# Reading a Nanobody Interface on a Bacillota Hydrolase

The starting design is a 115-residue nanobody (VHH) modelled against strands and loops of its target, a gamma-glutamyl-gamma-aminobutyrate hydrolase family protein from Bacillota. Every structure and effect on binding described here comes from computation, not experiment.

Target: MTVRIGITCNRVGYENRLSLAYVRAVAAAGAAPLLLPVCRQKGLYRQMLKAVDALLLSGGGDLDAYHFGEEAAPTQGVVQPDRDSMELALVRAALQSKMPLLGICRGAQVLAVAAGGSLYQDLTGRAKVQHQQQAPRNYPIHSVSVSRASLLYRITGARSFRVNSFHHQAIRMPGDGMIVSAVAADGVIEAVELPGPGFALGVQWHPEWLAQDCRHAAAIFAAFSQAAECYRRRKRR

Starting binder: QLQLVESGGGLVQAGGSMRLSCAASRNIIDYIVGWHRQAPGKQRELVAKILRDATDYADSVKGRFTISRDNTKNTVYLQMNSLKVEDTAVYYCAARESYRTPTYWGQGTQVTVSS

Predicted starting complex, target first:
Amino acid sequence: MTVRIGITCNRVGYENRLSLAYVRAVAAAGAAPLLLPVCRQKGLYRQMLKAVDALLLSGGGDLDAYHFGEEAAPTQGVVQPDRDSMELALVRAALQSKMPLLGICRGAQVLAVAAGGSLYQDLTGRAKVQHQQQAPRNYPIHSVSVSRASLLYRITGARSFRVNSFHHQAIRMPGDGMIVSAVAADGVIEAVELPGPGFALGVQWHPEWLAQDCRHAAAIFAAFSQAAECYRRRKRR
Amino acid sequence: QLQLVESGGGLVQAGGSMRLSCAASRNIIDYIVGWHRQAPGKQRELVAKILRDATDYADSVKGRFTISRDNTKNTVYLQMNSLKVEDTAVYYCAARESYRTPTYWGQGTQVTVSS
Repeated sequence: MTVRIGITCNRVGYENRLSLAYVRAVAAAGAAPLLLPVCRQKGLYRQMLKAVDALLLSGGGDLDAYHFGEEAAPTQGVVQPDRDSMELALVRAALQSKMPLLGICRGAQVLAVAAGGSLYQDLTGRAKVQHQQQAPRNYPIHSVSVSRASLLYRITGARSFRVNSFHHQAIRMPGDGMIVSAVAADGVIEAVELPGPGFALGVQWHPEWLAQDCRHAAAIFAAFSQAAECYRRRKRR
Repeated sequence: QLQLVESGGGLVQAGGSMRLSCAASRNIIDYIVGWHRQAPGKQRELVAKILRDATDYADSVKGRFTISRDNTKNTVYLQMNSLKVEDTAVYYCAARESYRTPTYWGQGTQVTVSS
């Protein structure tokens, strides 16, 4: 029986769009990808989550600083307010129901902020390694160090591996009850998670572009798909 | 295993200032360190927290309280200015490794603000 993974989308003009890399990574892990369109009607969010066994927060533009109690800096890039509001609400509902969550890039930041965390609005002058790479999307550019106590370590079996990077915002303070599960060499937070038996993981890199060629990236999607299966079985009881 | 000792509490008049210290038994650079307080008959609440150079404050103390750290002394400070009677509480230092879940607590220090 195939689990359903709901994947949030960018809004581009009047269209919802999602990179095929997410679709391929979810399908390769044996799950059915379902796109969750940007939607302003909060009354529909519970029904949208009922249709899926897990929530994947895709990458995109900036999260508006207002959501973590700050005025937007001049460096704030493209913001999609309806997407911000929807995804924060979906994450909070998913956390309450213990639905498996995977946040990728922007999605990791949304996960942290939904749980009470905050972001650096811009890494200029702060970062000491390249976090906005010029290399191809599927080329790992920098290392991360992984905590032995983390779900990420249990998933990958590795204390260190190289990742791709396409971000100028980063998690500053993890959310309430979250742990930092990976950092870059310059101390930039690269993964956060909610400890316990569930699956709530945010990664700052783009494993969807690495899953075909990198074991650690494929392992994240496989573990996420397995968590979705466990959640689906709990719902059917 | 990690020991936290608060100091600096006492009696102060409203409008006054006070600095609390939390001395740790070892290096706390990778810890989330927070000050919490518990007034008589109330729930314990977070006042301020710090992770490296990032800080967060409860709304009730923003602009009046400042959290800071001195890593050479393994110490975190809470500078409290413009104190109000409602700031009267036992203040607790808490620390947790950013990578792990166990939280260590100090024994607390009493702050009493008289009108």

Numbering runs sequentially along each chain, not by an antibody scheme. Two binder loops form the interface. In CDR2, Lys49 and Leu51 rest against target Met173, and Lys49 forms a salt bridge with target Asp176. Binder Asp53 hydrogen-bonds to target Tyr120 and pairs with target Arg126, while binder Ala54 lies against target Arg172.

In CDR3, Arg96 hydrogen-bonds to the backbone of target Met178. Binder Ser98 sits against target Val180, their backbones joined by a hydrogen bond. Binder Tyr99 meets target Ser147, and binder Thr101 meets target Pro195.

Each mutant is built on the best design so far, the incumbent, and compared with it.

## 1. Y99D and R100Y

The swaps are Y99D and R100Y in CDR3, and the predicted hold on the target is far looser. Binder Tyr99 had rested on target Ser147, while Arg100 grazed target Ala149 and Ile179. The mutant cannot be placed reliably. Losing the ring at 99 or making the loop more negative could be responsible, but these effects cannot be separated.

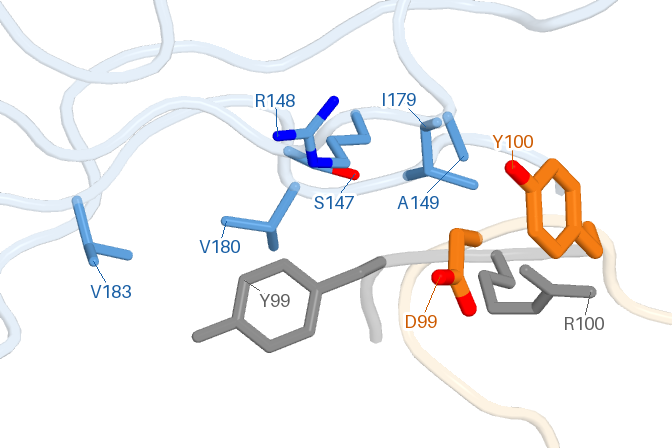
Y99D and R100Y are laid onto the earlier pose near target Ser147, Ala149 and Ile179, with old side chains gray, new ones orange and target residues blue. Each close-up shows one of several predicted models, with close polar atoms joined by dashes; some don't hold up in repeat predictions, and the text doesn't count them.

## 2. S98L and Y99F

With S98L and Y99F, the computed affinity falls sharply. A branched hydrophobic side chain replaces the serine against target Val180, and the ring against target Ser147 loses its hydroxyl. No dependable bound arrangement emerges, so the contacts cannot tell us which swap is costly.

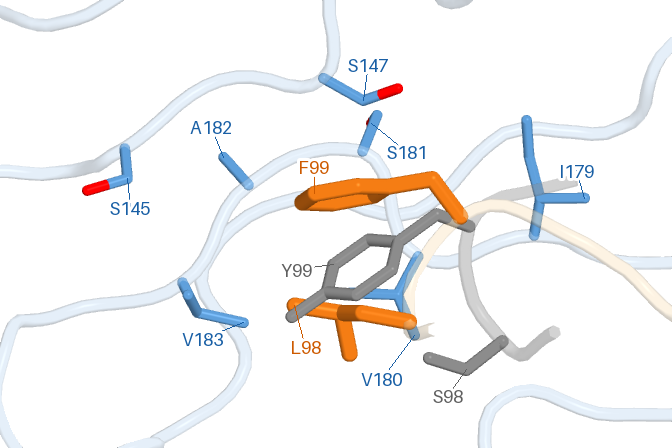
S98L and Y99F are shown with target Ser147, Ile179, Val180 and Val183.

## 3. S98L

The binder with S98L alone is expected to bind far less avidly than the incumbent. Serine had fitted against target Val180 while their backbones bonded; with leucine, the binder's position becomes uncertain. This swap is enough to account for the previous loss. Perhaps leucine's forked shape fits poorly beside the paired backbones. The starting design remains the incumbent.

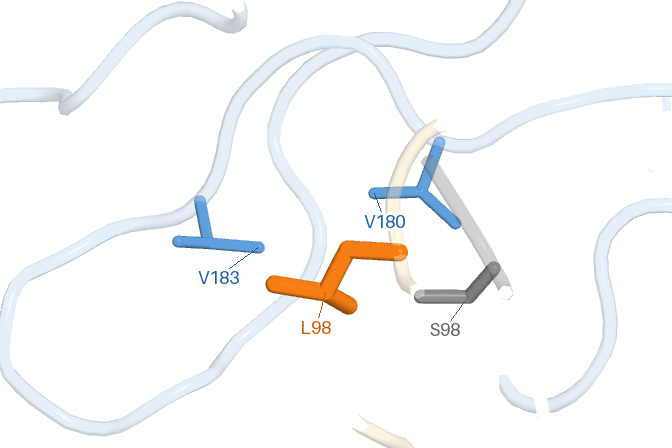
S98L is shown beside target Val180 and Val183.

## 4. I50T

Given I50T in CDR2, the binder is predicted to bind better. Both isoleucine and threonine only brush target Met173, so the contacts do not explain the gain. The smaller, more polar residue may help position its binder neighbours, Lys49 and Leu51. I50T is carried forward.

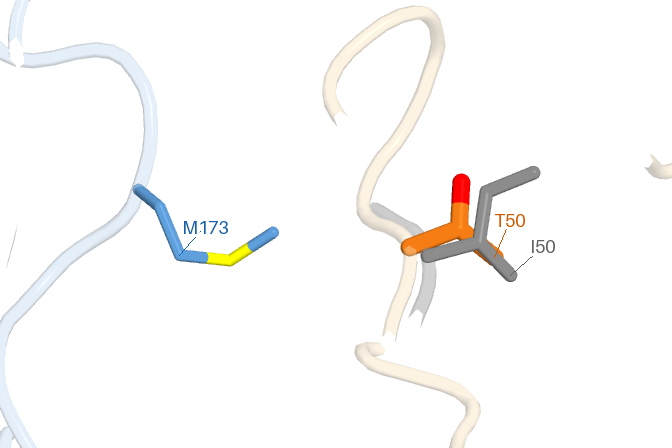
I50T is shown next to target Met173.

## 5. Y99F

In modelled binding, Y99F is neither a clear gain nor a clear loss. In this background, either ring makes only glancing contact with target Ser147, Ala149, Ile179 and Val180. The tyrosine hydroxyl apparently contributes little. The incumbent keeps Tyr99.

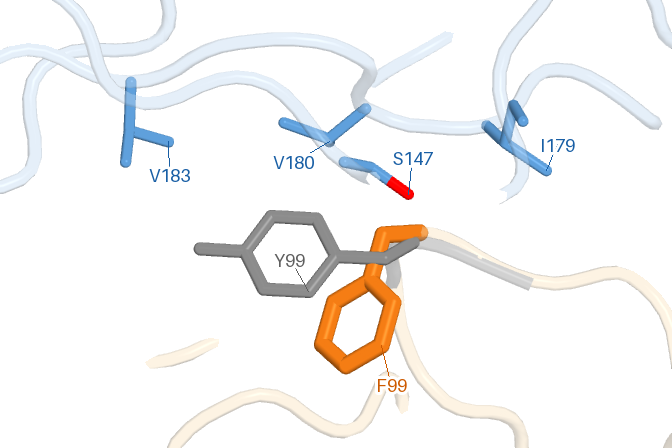
Y99F is shown among target Ser147, Ile179, Val180 and Val183.

## 6. A54P and Y99F

The swaps are A54P and Y99F, and the computed grip is much weaker. Binder Ala54 had lain against target Arg172, but the mutant has no trustworthy placement. Since Y99F alone is about neutral on this incumbent, suspicion falls on proline, which restricts the backbone and removes its amide hydrogen, possibly distorting CDR2.

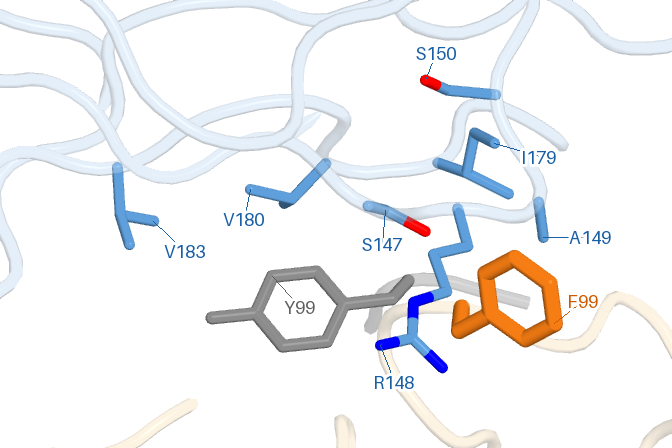
Y99F is laid onto the earlier pose near target Ser147, Ala149, Ile179 and Val180.

## 7. D53Q and A54W

With D53Q and A54W, predicted affinity drops steeply. Binder Asp53 had engaged target Tyr120 and Arg126, with Ala54 against target Arg172; now no convincing complex forms in the model. Neutral glutamine cannot make the salt bridge, and tryptophan needs far more room than alanine. Either could explain the loss.

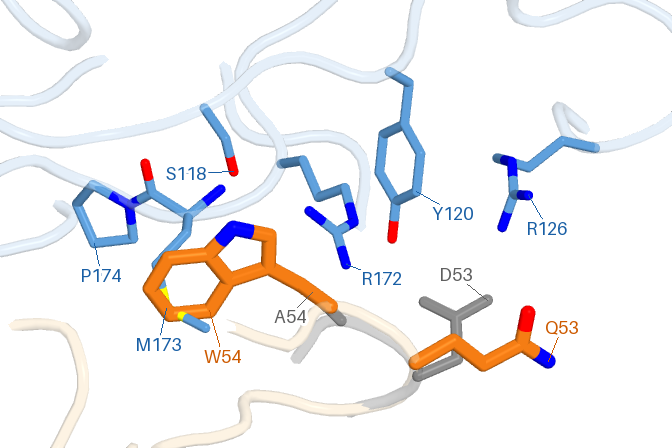
D53Q and A54W are laid onto the earlier pose near target Tyr120, Arg126 and Arg172.

## 8. T50I and T101P

The binder with T50I and T101P is expected to bind less avidly than the incumbent. Binder residue 50 still skims target Met173, and proline at 101 rests on target Pro195 as threonine did. Undoing the helpful I50T plausibly explains the decline, leaving proline's own effect unknown. Neither swap is kept.

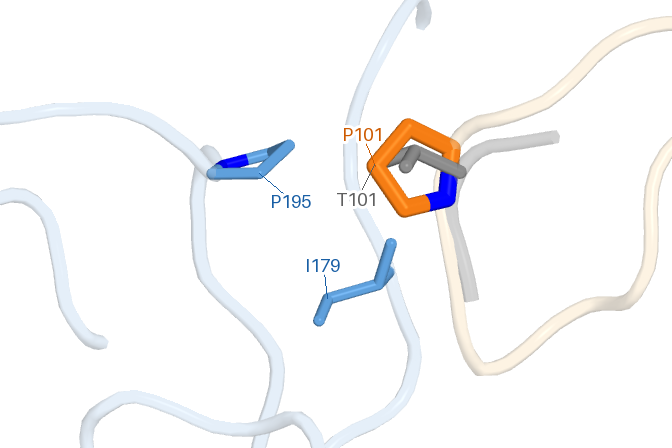
T101P is shown with target Ile179 and Pro195.

## 9. E97N and R100L

If the binder receives E97N and R100L, it is predicted to bind better. Neither residue at 97 holds a steady target contact, and leucine at 100 touches target Ala149 and Ile179 as lightly as arginine did.

Nearby, binder Ser98 loses its packing against target Val180, while Tyr99 now lies against target Ser147, Val180 and Val183. Removing two charges may let CDR3 settle differently on this largely nonpolar patch, though neither swap can be credited alone. Both join the incumbent.

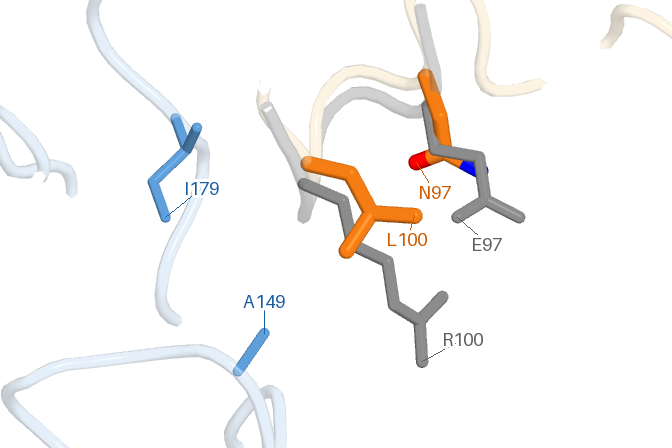
E97N and R100L are shown with target Ala149 and Ile179.

## 10. K49S and Y99W

The swaps are K49S and Y99W, and the modelled hold is far looser, with no reliable bound position. Serine cannot reproduce lysine's salt bridge to target Asp176 and offers little surface to target Met173. Tryptophan may also be too large for tyrosine's place against target Ser147, Val180 and Val183. The blame cannot be divided.

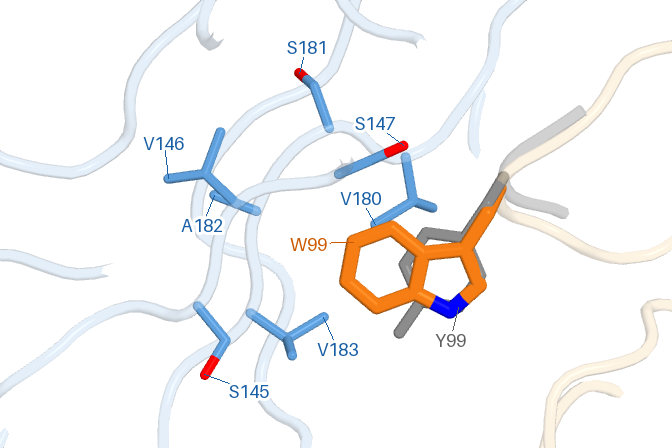
Y99W is shown near target Ser147, Val180 and Val183.

## 11. Y99F

For predicted binding, Y99F again comes out about level with the incumbent. Phenylalanine preserves tyrosine's packing against target Ser147, Val180 and Val183. Even with the ring more closely engaged, its hydroxyl seems dispensable. Tyr99 stays in the binder.

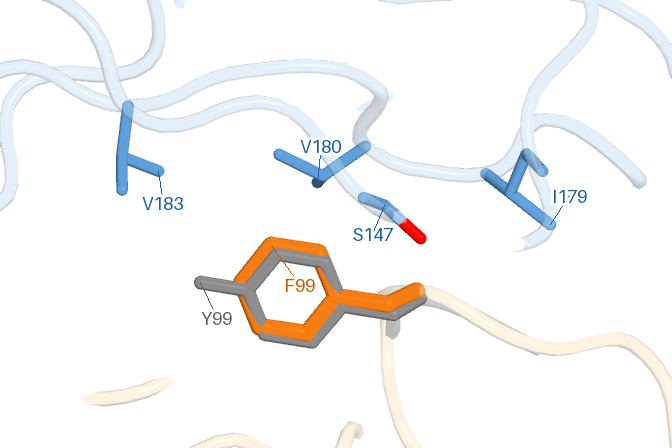
Y99F is shown alongside target Ser147, Ile179, Val180 and Val183.

## 12. R96Y and Y99R

With R96Y and Y99R, computed affinity falls a long way, and the binder's placement becomes unclear. Binder Arg96 had hydrogen-bonded to the backbone of target Met178, an interaction tyrosine may not reproduce. At 99, a charged chain replaces the ring against target Ser147, Val180 and Val183. Both swaps could contribute.

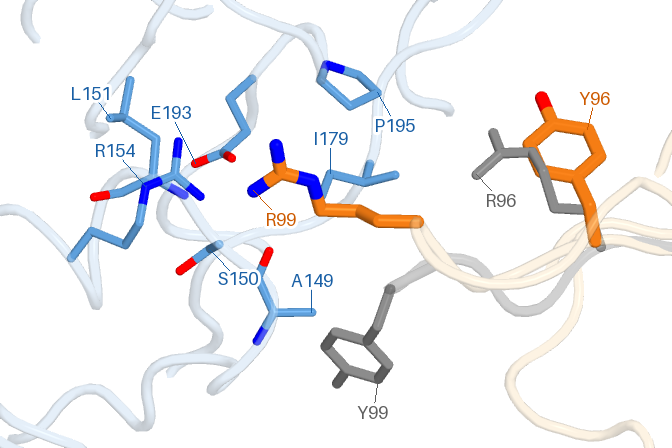
R96Y and Y99R are laid onto the earlier pose near target Ala149, Ile179 and Pro195.

## 13. T55D and S98M

The binder with T55D and S98M is expected to bind more avidly than the incumbent. Binder residue 55 keeps its backbone hydrogen bond to target Arg172, and aspartate's negative charge may suit that neighbour. Binder Met98 retains the backbone bond to target Val180 and restores packing against it.

Leucine fared badly at 98 in an earlier background, so methionine's flexible, unbranched chain may matter more than its size. Neither swap is tested alone, and both are carried forward.

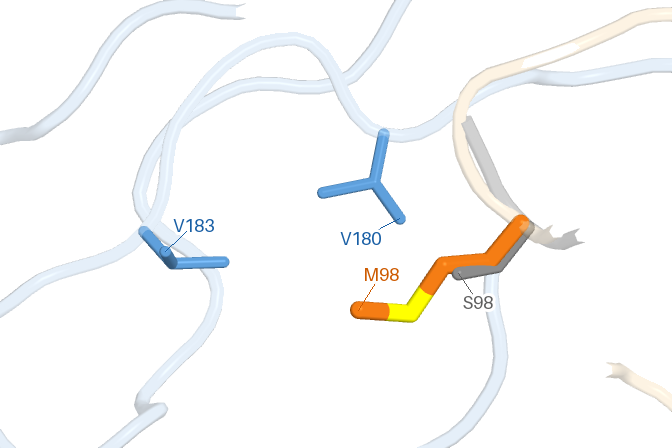
S98M is shown beside target Val180 and Val183.

## 14. Y99R

Given Y99R, the binder is predicted to bind worse. Tyrosine lies against target Ser147 and Val180; arginine keeps Ser147 but trades Val180 for Val183. An aromatic ring probably suits this valine-lined surface better than a charged chain does. The incumbent is unchanged.

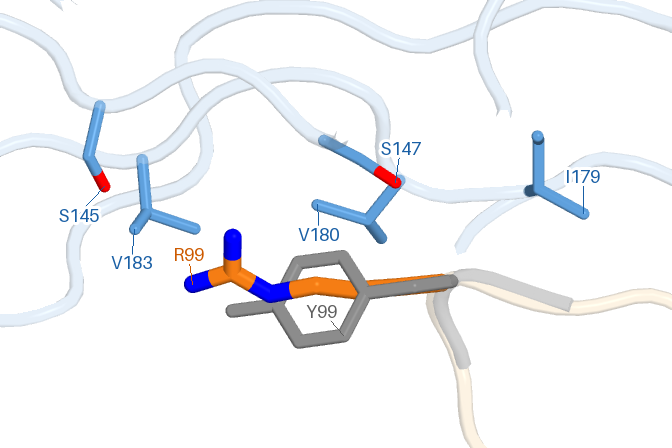
Y99R is shown with target Ser147, Val180 and Val183.

## 15. R52N and A54L

In modelled binding, R52N with A54L is a large step backward. Binder Arg52 had hydrogen-bonded to the backbone of target Gly187, with Ala54 against target Arg172; the mutant finds no well-defined seat. Asparagine may be too short to reach, or leucine too bulky to fit. Neither swap is kept.

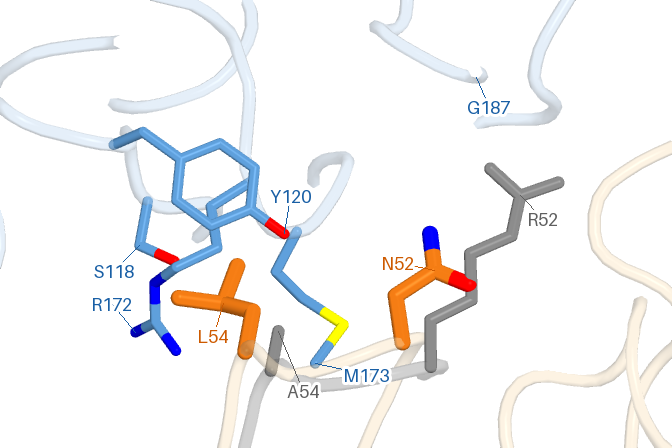
R52N and A54L are laid onto the earlier pose near target Arg172, Met173 and Gly187.

## The resulting design and what the target favors

The best design is mutant 13, carrying I50T, T55D, E97N, S98M and R100L. It is predicted to bind far better than the start, and its interface is modelled with confidence.

Final binder: QLQLVESGGGLVQAGGSMRLSCAASRNIIDYIVGWHRQAPGKQRELVAKTLRDADDYADSVKGRFTISRDNTKNTVYLQMNSLKVEDTAVYYCAARNMYLTPTYWGQGTQVTVSS

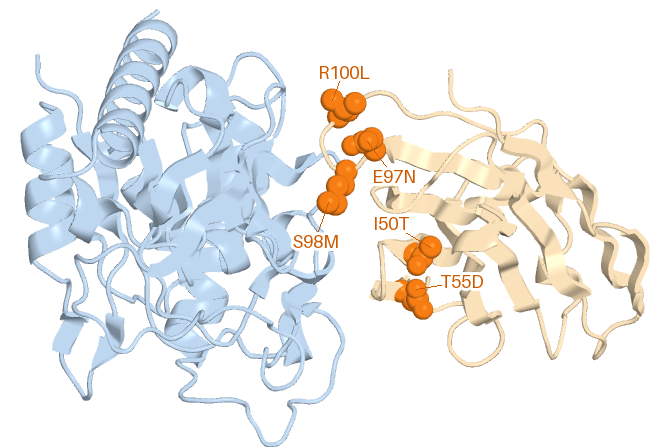
The whole final complex shows the target in pale blue and the binder in pale orange, with side chains that differ from the start as orange spheres.

In CDR2, the predictions favor complementary charges: binder Lys49 opposite target Asp176, Asp53 engaging target Arg126 and Tyr120, and Asp56 forming a salt bridge with target Arg172. That arginine also meets the binder's small Ala54 and the backbone of Asp55. Binder Lys49 and Leu51 supply nonpolar surface for target Met173, and the long Arg52 reaches the backbone of target Gly187. Threonine is preferred to isoleucine at binder position 50, despite little contact.

In CDR3, they favor backbone hydrogen bonds supported by packing: binder Arg96 to target Met178, a flexible Met98 along target Val180, and Thr101 against target Pro195. Tyrosine or phenylalanine suits binder position 99, and uncharged Asn97 and Leu100 are favored as a pair.

The predictions argue against leucine at binder position 98, arginine at 99 and probably proline at 54. Bulky residues at 54, aspartate or tryptophan at 99, and replacements of binder Lys49, Arg52, Asp53 or Arg96 also look risky, although that evidence comes only from paired swaps.